The target is a SnoaL-like domain-containing protein from Agrococcus. Its binding site combines an alanine-rich C-terminal helix with several loops bearing aromatic side chains.

Target sequence: MRFAWVDDVMLADGRAAATFAQEWFRDRATVAVGGETWLFRKEGFGGDWAAALDGVDRIHARSISMWRMRWEVSAPSGTYEVQRSGSFPQATFSLLADGVVVGDIRSTGFWTYKPEMHAPDAMPAVEAAFVLWVVRRAIGRASSAAAASAT

Starting design, a helical minibinder of 94 residues: SKAKAVFLDLMEKIKQGKLTYKQTAKKIDELLKMRPVEEPEKVLIVVHAISNVVSENMSSETSKKLKALTYQFLQKKFKDNPKTQKLIKKLFGN

Predicted starting complex, target first:
Amino acid sequence: MRFAWVDDVMLADGRAAATFAQEWFRDRATVAVGGETWLFRKEGFGGDWAAALDGVDRIHARSISMWRMRWEVSAPSGTYEVQRSGSFPQATFSLLADGVVVGDIRSTGFWTYKPEMHAPDAMPAVEAAFVLWVVRRAIGRASSAAAASAT
Amino acid sequence: SKAKAVFLDLMEKIKQGKLTYKQTAKKIDELLKMRPVEEPEKVLIVVHAISNVVSENMSSETSKKLKALTYQFLQKKFKDNPKTQKLIKKLFGN
């Protein structure tokens, strides 16, 4: 399954599967997916993220390493890891299940990090949307910090 | 540094929706002129950060216009560095 970010929509094999209503000025978005409305948000000051349905957190990305951008994702479909596998200017990530690489994430452009993921067909659209959103937010925050350091 | 202060101010104002296309373009140009031509990687790090904030806080149309204009600014800045110009062309998809 190919999940791609185009404007405010995630496509799953070219078909619209999720719509993001990103909030200005914070790491928070309302996401329409599978006929449901989810809230994606950053938790605290660490590298943790969550997705809630009806006020109940159902998906968590818990930071294993903020320096290496590595998370353990706990979701209804199971537990998996997302970790950075490449550096600037091509920030890439690996999706791992039980220590085995089962997918990858990469940007389709330089003028804005627009993540695209190849993942198992069984991956639920909401979980793919959450992973792409988390990676995009984390890259945005890291790029701002790197730019401030570079200037 | 002065360049750091200018960068942080630009990023904050974009996030607050306080800048037009024209004002944003002018500030990008000013910021790029403050960076040494000898440090193209650092220039590209700054451009990438700006692009992410522009994309999240401005319309798709405005972002595309700023992308095109920033490409022109970069090609002019690195006019005497064909290796860097080729990299920028590849990164921007041109």
């Amino acid at each position: 399954m190919r999940f791609a970010w185009v404007d405010d929509v995630m496509l799953a094999d070219g078909r619209a599967a999720a719509t993001f209503a990103q909030e200005w000025f914070r790491d928070r978005a309302t996401v329409a997916v599978g006929g449901e409305t989810w809230l994606f948000r950053k938790e605290g000051f660490g590298g943790d993220w969550a997705a809630a349905l009806d006020g109940v957190d159902r998906i968590h990305a818990r930071s294993i390493s903020m320096w290496r951008m590595r998370w353990e994702v706990s979701a209804p479909s199971g537990t998996y890891e997302v970790q950075r596998s490449g550096s600037f200017p091509q920030a890439t990530f690996s999706l791992l299940a039980d220590g085995v690489v089962v997918g990858d994430i990469r940007s389709t452009g330089f003028w804005t990090y627009k993540p695209e993921m190849h993942a198992p067909d069984a991956m639920p659209a909401v979980e793919a949307a959450f992973v792409l959103w988390v990676v995009r937010r984390a890259i945005g925050r890291a790029s701002s910090a790197a730019a401030a350091s570079a200037t | 540094s002065k360049a750091k202060a200018v960068f942080l101010d630009l990023m904050e104002k974009i996030k607050q929706g306080k800048l037009t296309y024209k004002q944003t373009a002018k500030k990008i140009d000013e910021l790029l002129k403050m960076r040494p031509v000898e440090e193209p990687e650092k220039v590209l790090i700054v451009v990438h950060a700006i692009s992410n904030v522009v994309s999240e806080n401005m319309s798709s149309e405005t972002s595309k216009k700023l992308k095109a204009l920033t490409y022109q600014f970069l090609q002019k800045k690195f006019k005497d560095n064909p290796k860097t110009q080729k990299l920028i062309k590849k990164l921007f998809g041109n």

The binder's helix 3 initially ran across the site, meeting the target's F88, F110 and W111 in the loops and its R137, S143 and A147 on the helix. Helix 1 covered the target's C-terminal end, while helices 4 and 5 gathered around the loop aromatics. All structures and binding outcomes here were computed, and none was measured.

## Round 1: S51G

S51G, placed in the starting design, shifted predicted binding favorably. The serine in helix 3 had rested on target W111 and hydrogen-bonded to T112, whereas glycine only grazed the tryptophan. However, binder N52 gained a backbone-to-backbone hydrogen bond with target W111, and binder V54 settled against that residue too. Removing the side chain probably let the loop fit more closely, outweighing losses such as binder S55's bond to target R136. This became the running best.

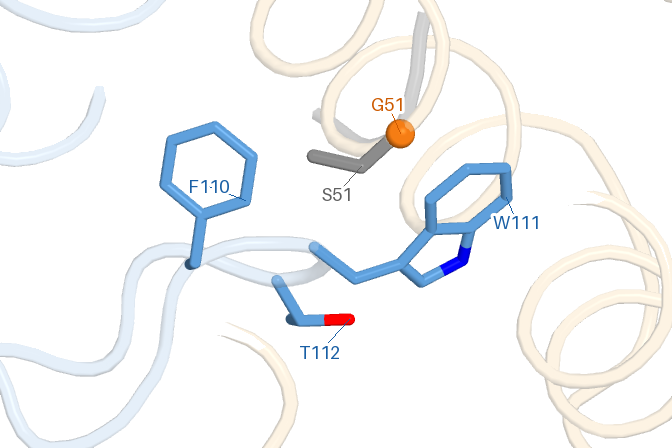
S51G beside target F110, W111 and T112, with the old side chain gray, the new residue orange and the target's residues blue. These views use one predicted model apiece and draw its polar contacts as dashes; the text follows the consensus of the predictions, so the two can differ.

## Round 2: E41F/K42E/L91E

E41F/K42E/L91E was expected to weaken binding and was dropped. In helix 3, F41 reached target P89, and E42 kept the lysine's contact with target A150. In helix 5, L91 had touched target P89 and F110, but glutamate retained only F110. A charge beside those nonpolar rings was a plausible cost, though the edits were not separated.

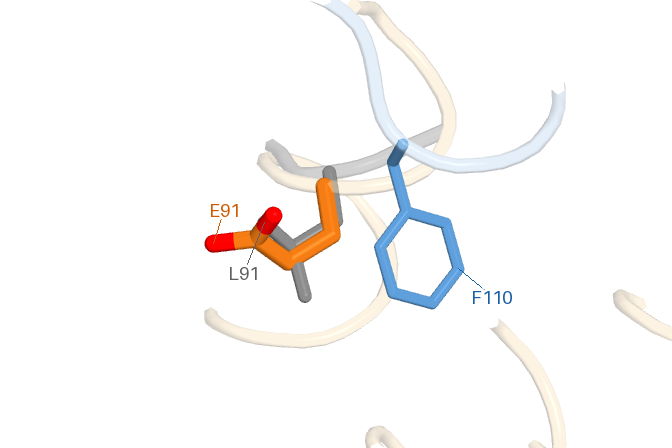
L91E beside target F110, with the old binder laid onto the new pose.

## Round 3: E56D

With E56D in place, modelled binding stayed about level. The shorter acid in helix 3 preserved the salt bridge to target R137 and added one to R136, while binder A49 lost its backbone hydrogen bond to target S143. Either acid seemed to suit these arginines, and the running best kept E56.

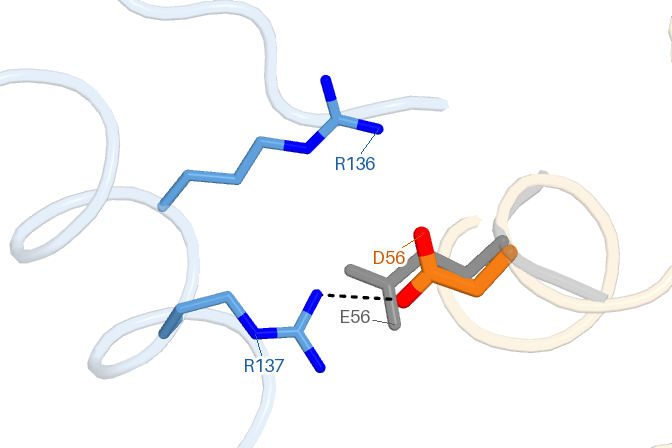
E56D with target R136 and R137.

## Round 4: F7Y/K15L/V47Y

F7Y/K15L/V47Y left the design a much weaker binder in the prediction. In helix 1, F7 had lain against target A147, A148 and T151, and K15 against target F25. V47 in helix 3 had touched target W111. The variant could not be placed reliably, so there were no new contacts to explain the loss, and it was set aside.

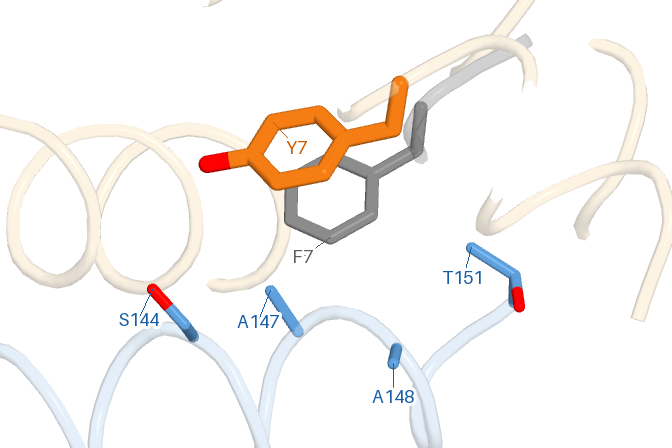
F7Y laid onto the earlier design's pose, near target S144, A147, A148 and T151.

## Round 5: S1A/L91P

Variant S1A/L91P was predicted to lower affinity and was not kept. The binder's N-terminal serine had only brushed target T151, so alanine gave up little. Proline at 91 held target F110 but lost P89, and binder L44 came off target F88. Poorer packing, perhaps with a disturbed helix 5, apparently outweighed new contacts with target Y113.

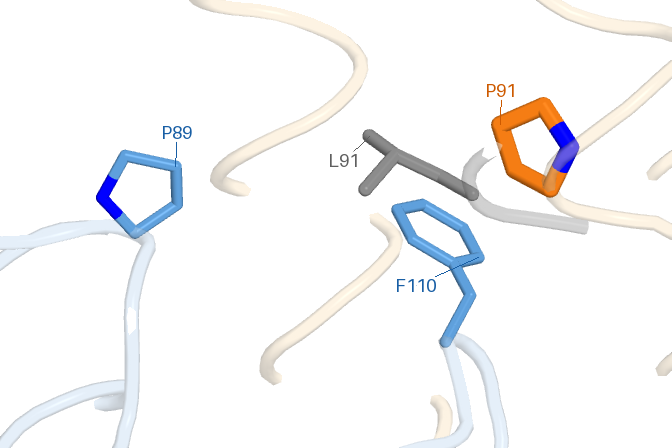
L91P with target P89 and F110.

## Round 6: K4R/E41R/I45F

If K4R/E41R/I45F was made, the binder was expected to bind far worse. K4 had touched target A148 and T151, E41 had skimmed target F88, and I45 had fitted among target F88, A146 and A147. Phenylalanine may have been too large for that space, but without a dependable model of the complex this remained a guess. The edits were discarded.

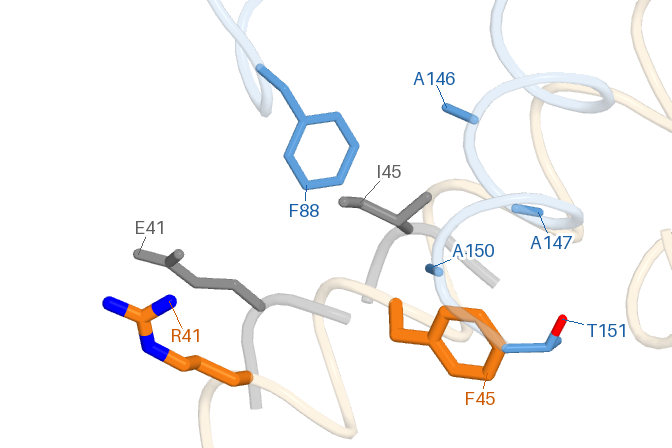
I45F and E41R laid onto the earlier design's pose, near target F88, A146, A147 and A150.

## Round 7: L44Y/K67R

Introduced into the running best, L44Y/K67R shifted computed binding unfavorably. Y44 kept the leucine's contacts with target F88 and F110 and added hydrogen bonds to Q90 and the P89 backbone. R67, like the lysine, lay on target W111. Elsewhere, binder R35 lost its hold on target A150 and T151, so the local gains may have cost some fit at the C-terminus. Neither edit was retained.

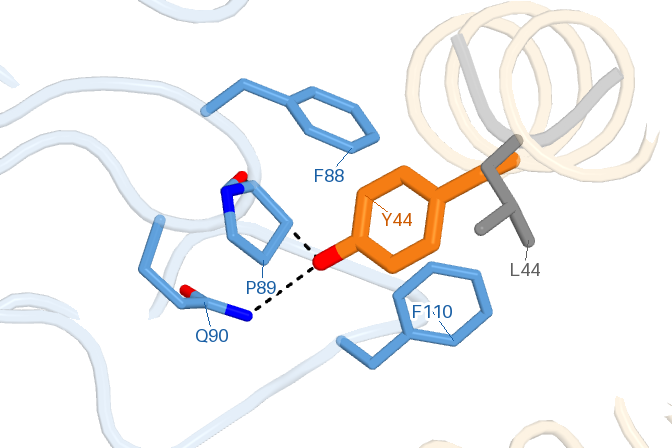
L44Y among target F88, P89, Q90 and F110.

## Round 8: L8N/L44F/L91Y

L8N/L44F/L91Y was expected to weaken binding sharply and went no further. L8 had hardly reached target A148, but L44 and L91 had together covered target F88, P89 and F110. No trustworthy arrangement emerged for the variant. Larger rings might have crowded that patch, or asparagine might have destabilized helix 1.

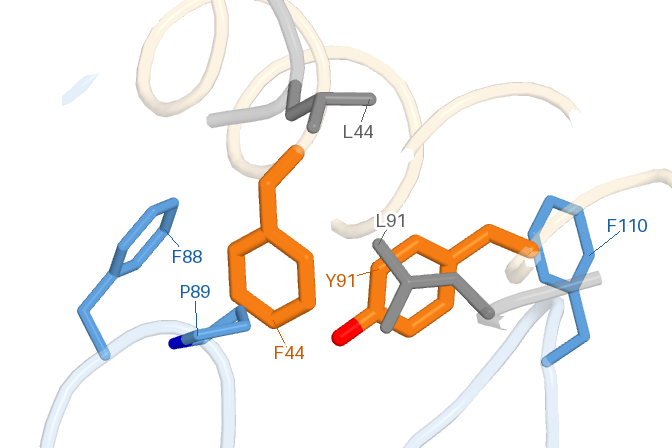
L44F and L91Y with target F88, P89 and F110.

## Round 9: E56R/T70S

With E56R/T70S in place, predicted binding fell. S70 in helix 4 still touched target W111, as threonine had. R56, however, replaced the salt bridge with a positive charge close to target R136 and R137. Repulsion was the likelier explanation, consistent with the earlier tolerance of aspartate. The running best still carried S51G alone.

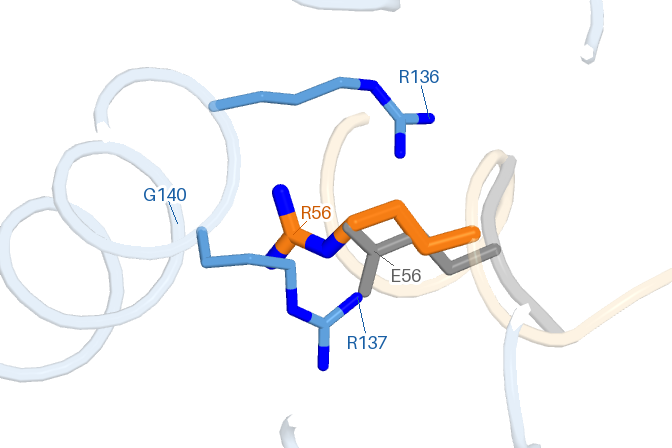
E56R near target R136, R137 and G140.

## Round 10: F7Y/R35M

F7Y/R35M made the design a stronger binder in the model, and both edits joined the running best. Y7 preserved the ring's packing on target A147, A148 and T151 and added a hydrogen bond to the S144 backbone. In the binder's loop, M35 stayed on target T151 but gave up arginine's bond to the A150 backbone. Binder K4 also gained a bond to the target's A148 backbone, and binder N57 reached target W24. Neither edit could take sole credit, but tyrosine at 7 was evidently acceptable with a different partner from those in round 4.

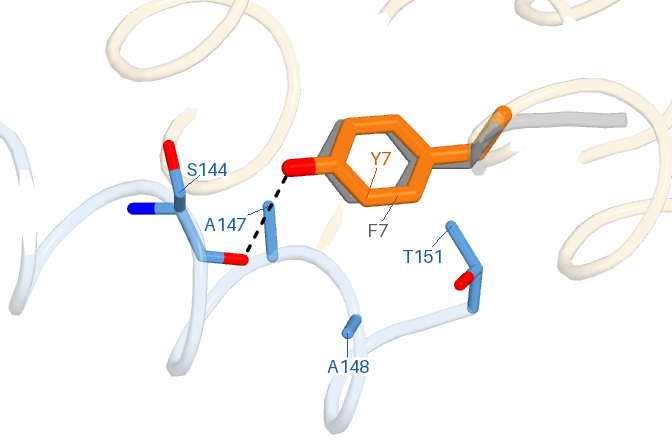
F7Y with target S144, A147, A148 and T151.

## Round 11: N52A/N57I/L91S

Variant N52A/N57I/L91S was computed to lower affinity greatly and was rejected. A52 kept the main-chain bond to target W111 but lost asparagine's bond to the Y113 backbone. I57 still touched target W24, while S91 kept target F110 and lost P89. Removing a polar anchor and a hydrophobic contact together may have loosened the grip on both loops.

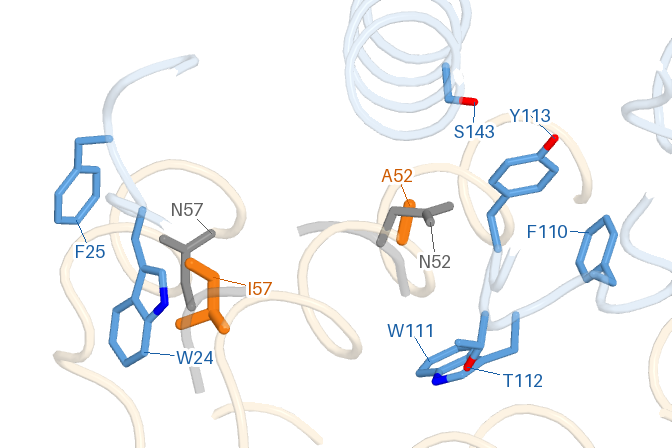
N52A and N57I with target residues including W24, W111 and Y113.

## Round 12: K15F/K67V/T70D

Once K15F/K67V/T70D was made, the binder was predicted to bind far worse. F15 only skirted target W24 and F25, where lysine had rested on F25. V67 maintained contact with target W111, but D70 lost it. Aspartate probably made a poor neighbour for the indole, and binder L44 and H48 also lost packing on target F110 and F88, respectively. The running best was unchanged.

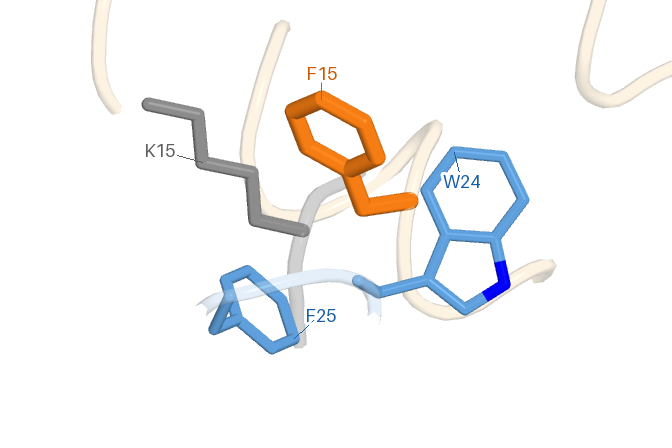
K15F beside target W24 and F25.

## Round 13: Y7Q/E41K/N57K

Y7Q/E41K/N57K, placed in the running best, moved predicted binding in a favorable direction and was carried forward. K41 lay against target F88, where glutamate had made no lasting contact. K57 kept the contact with target W24 and added a hydrogen bond to its backbone. Lysine offers both a hydrocarbon stem and a donor tip, which may have suited these positions. Q7 retained target A147 and T151 but lost A148 and the S144 bond, while binder M11 came against target S144. Whether glutamine helped or was merely tolerated was unresolved.

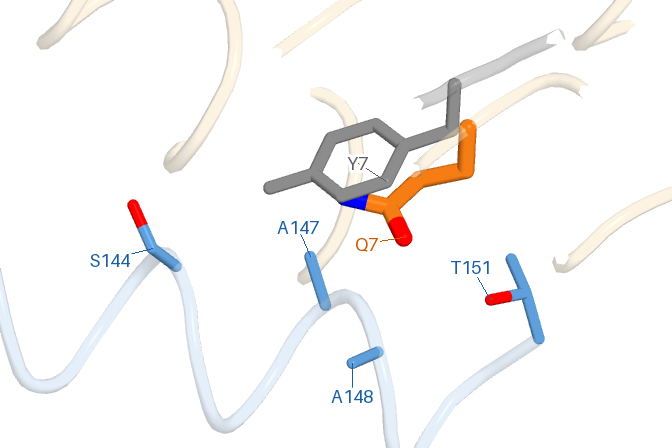
Y7Q with target S144, A147, A148 and T151.

## Round 14: E56Y/L91I

E56Y/L91I was expected to weaken binding severely and was not adopted. Tyrosine removed the acid that had paired with target R137, and isoleucine changed the branching of the side chain on target P89 and F110. Losing the charge fitted the earlier results at 56, but the binder's placement was too uncertain to assign a cause.

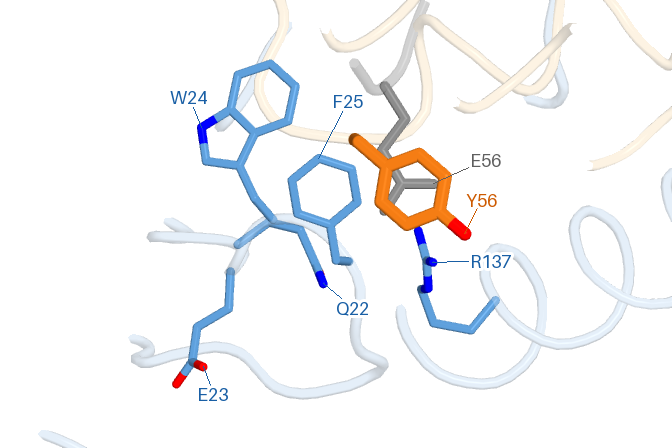
E56Y near target Q22, W24, F25 and R137.

## Round 15: A49K

With A49K alone in place, computed binding fell steeply, so alanine stayed. It had sat against target S143, where binder helix 3 met the target's helix. The variant gave no convincing bound structure, most likely because a long, charged side chain could not fit between the helices.

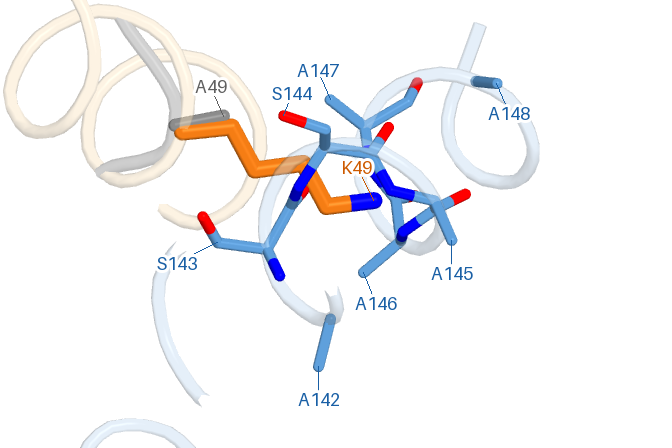
A49K laid onto the earlier design's pose, beside target A142 through A148.

## Round 16: M35H

M35H left the design a far weaker binder by prediction, and methionine was kept. M35 had leaned on target T151, whereas the histidine variant had no reliable placement. Arginine and methionine had both served here, suggesting that the target's terminus suited a long, flexible chain better than a short, rigid ring.

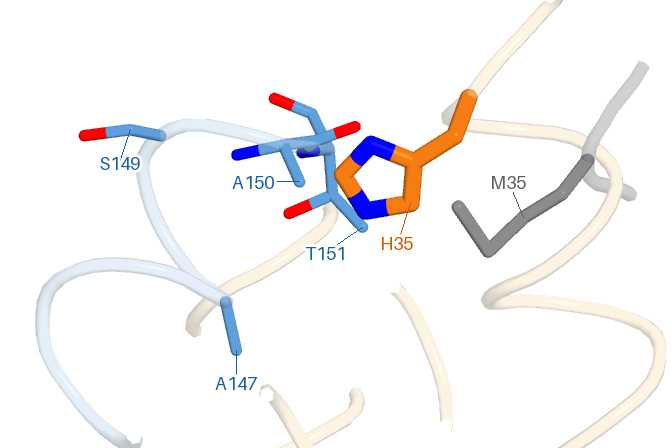
M35H laid onto the earlier design's pose, near target A147, S149, A150 and T151.

## The final design

The overall best came from round 13 and carried F7Q/R35M/E41K/S51G/N57K relative to the start. It was predicted to bind far better than the starting design, with a confidently modelled interface.

Final sequence: SKAKAVQLDLMEKIKQGKLTYKQTAKKIDELLKMMPVEEPKKVLIVVHAIGNVVSEKMSSETSKKLKALTYQFLQKKFKDNPKTQKLIKKLFGN

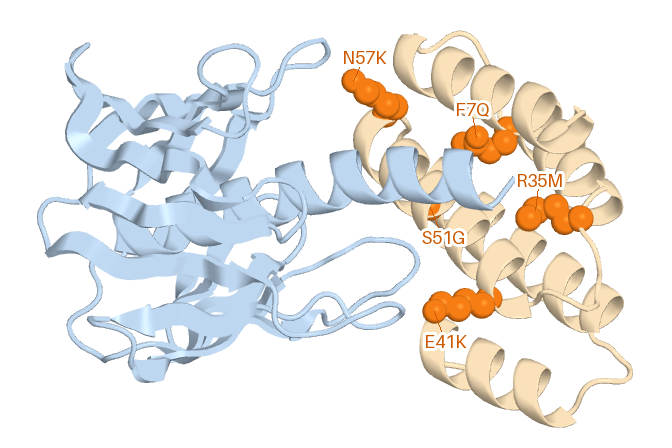
The final complex, with the target pale blue, the binder pale orange and side chains that differ from the start as orange spheres.

## What the target wanted

The predictions favored a close-fitting helix 3, with small residues at binder positions 49 and 51, each supported by a single edit. They also favored an acid at 56, either glutamate or aspartate, facing target R137.

Over the loops, the better designs kept binder L44, I45 and H48 on target F88, binder L91 on target P89 and F110, and binder V47 and T70 on target W111. Binder N52 bonded to the target's Y113 backbone. Lysines at binder positions 41 and 57 accompanied a predicted gain. At the target's C-terminus, binder position 7 accepted phenylalanine, tyrosine or glutamine, and 35 appeared to prefer a flexible chain.

The clearest things to avoid were lysine at 49 and histidine at 35. With less certainty, because the edits came in groups, the predictions also disfavored losing the acid at 56, putting aromatic rings at 44, 45 or 47, placing an acid at 70, and replacing the binder's N52 or L91.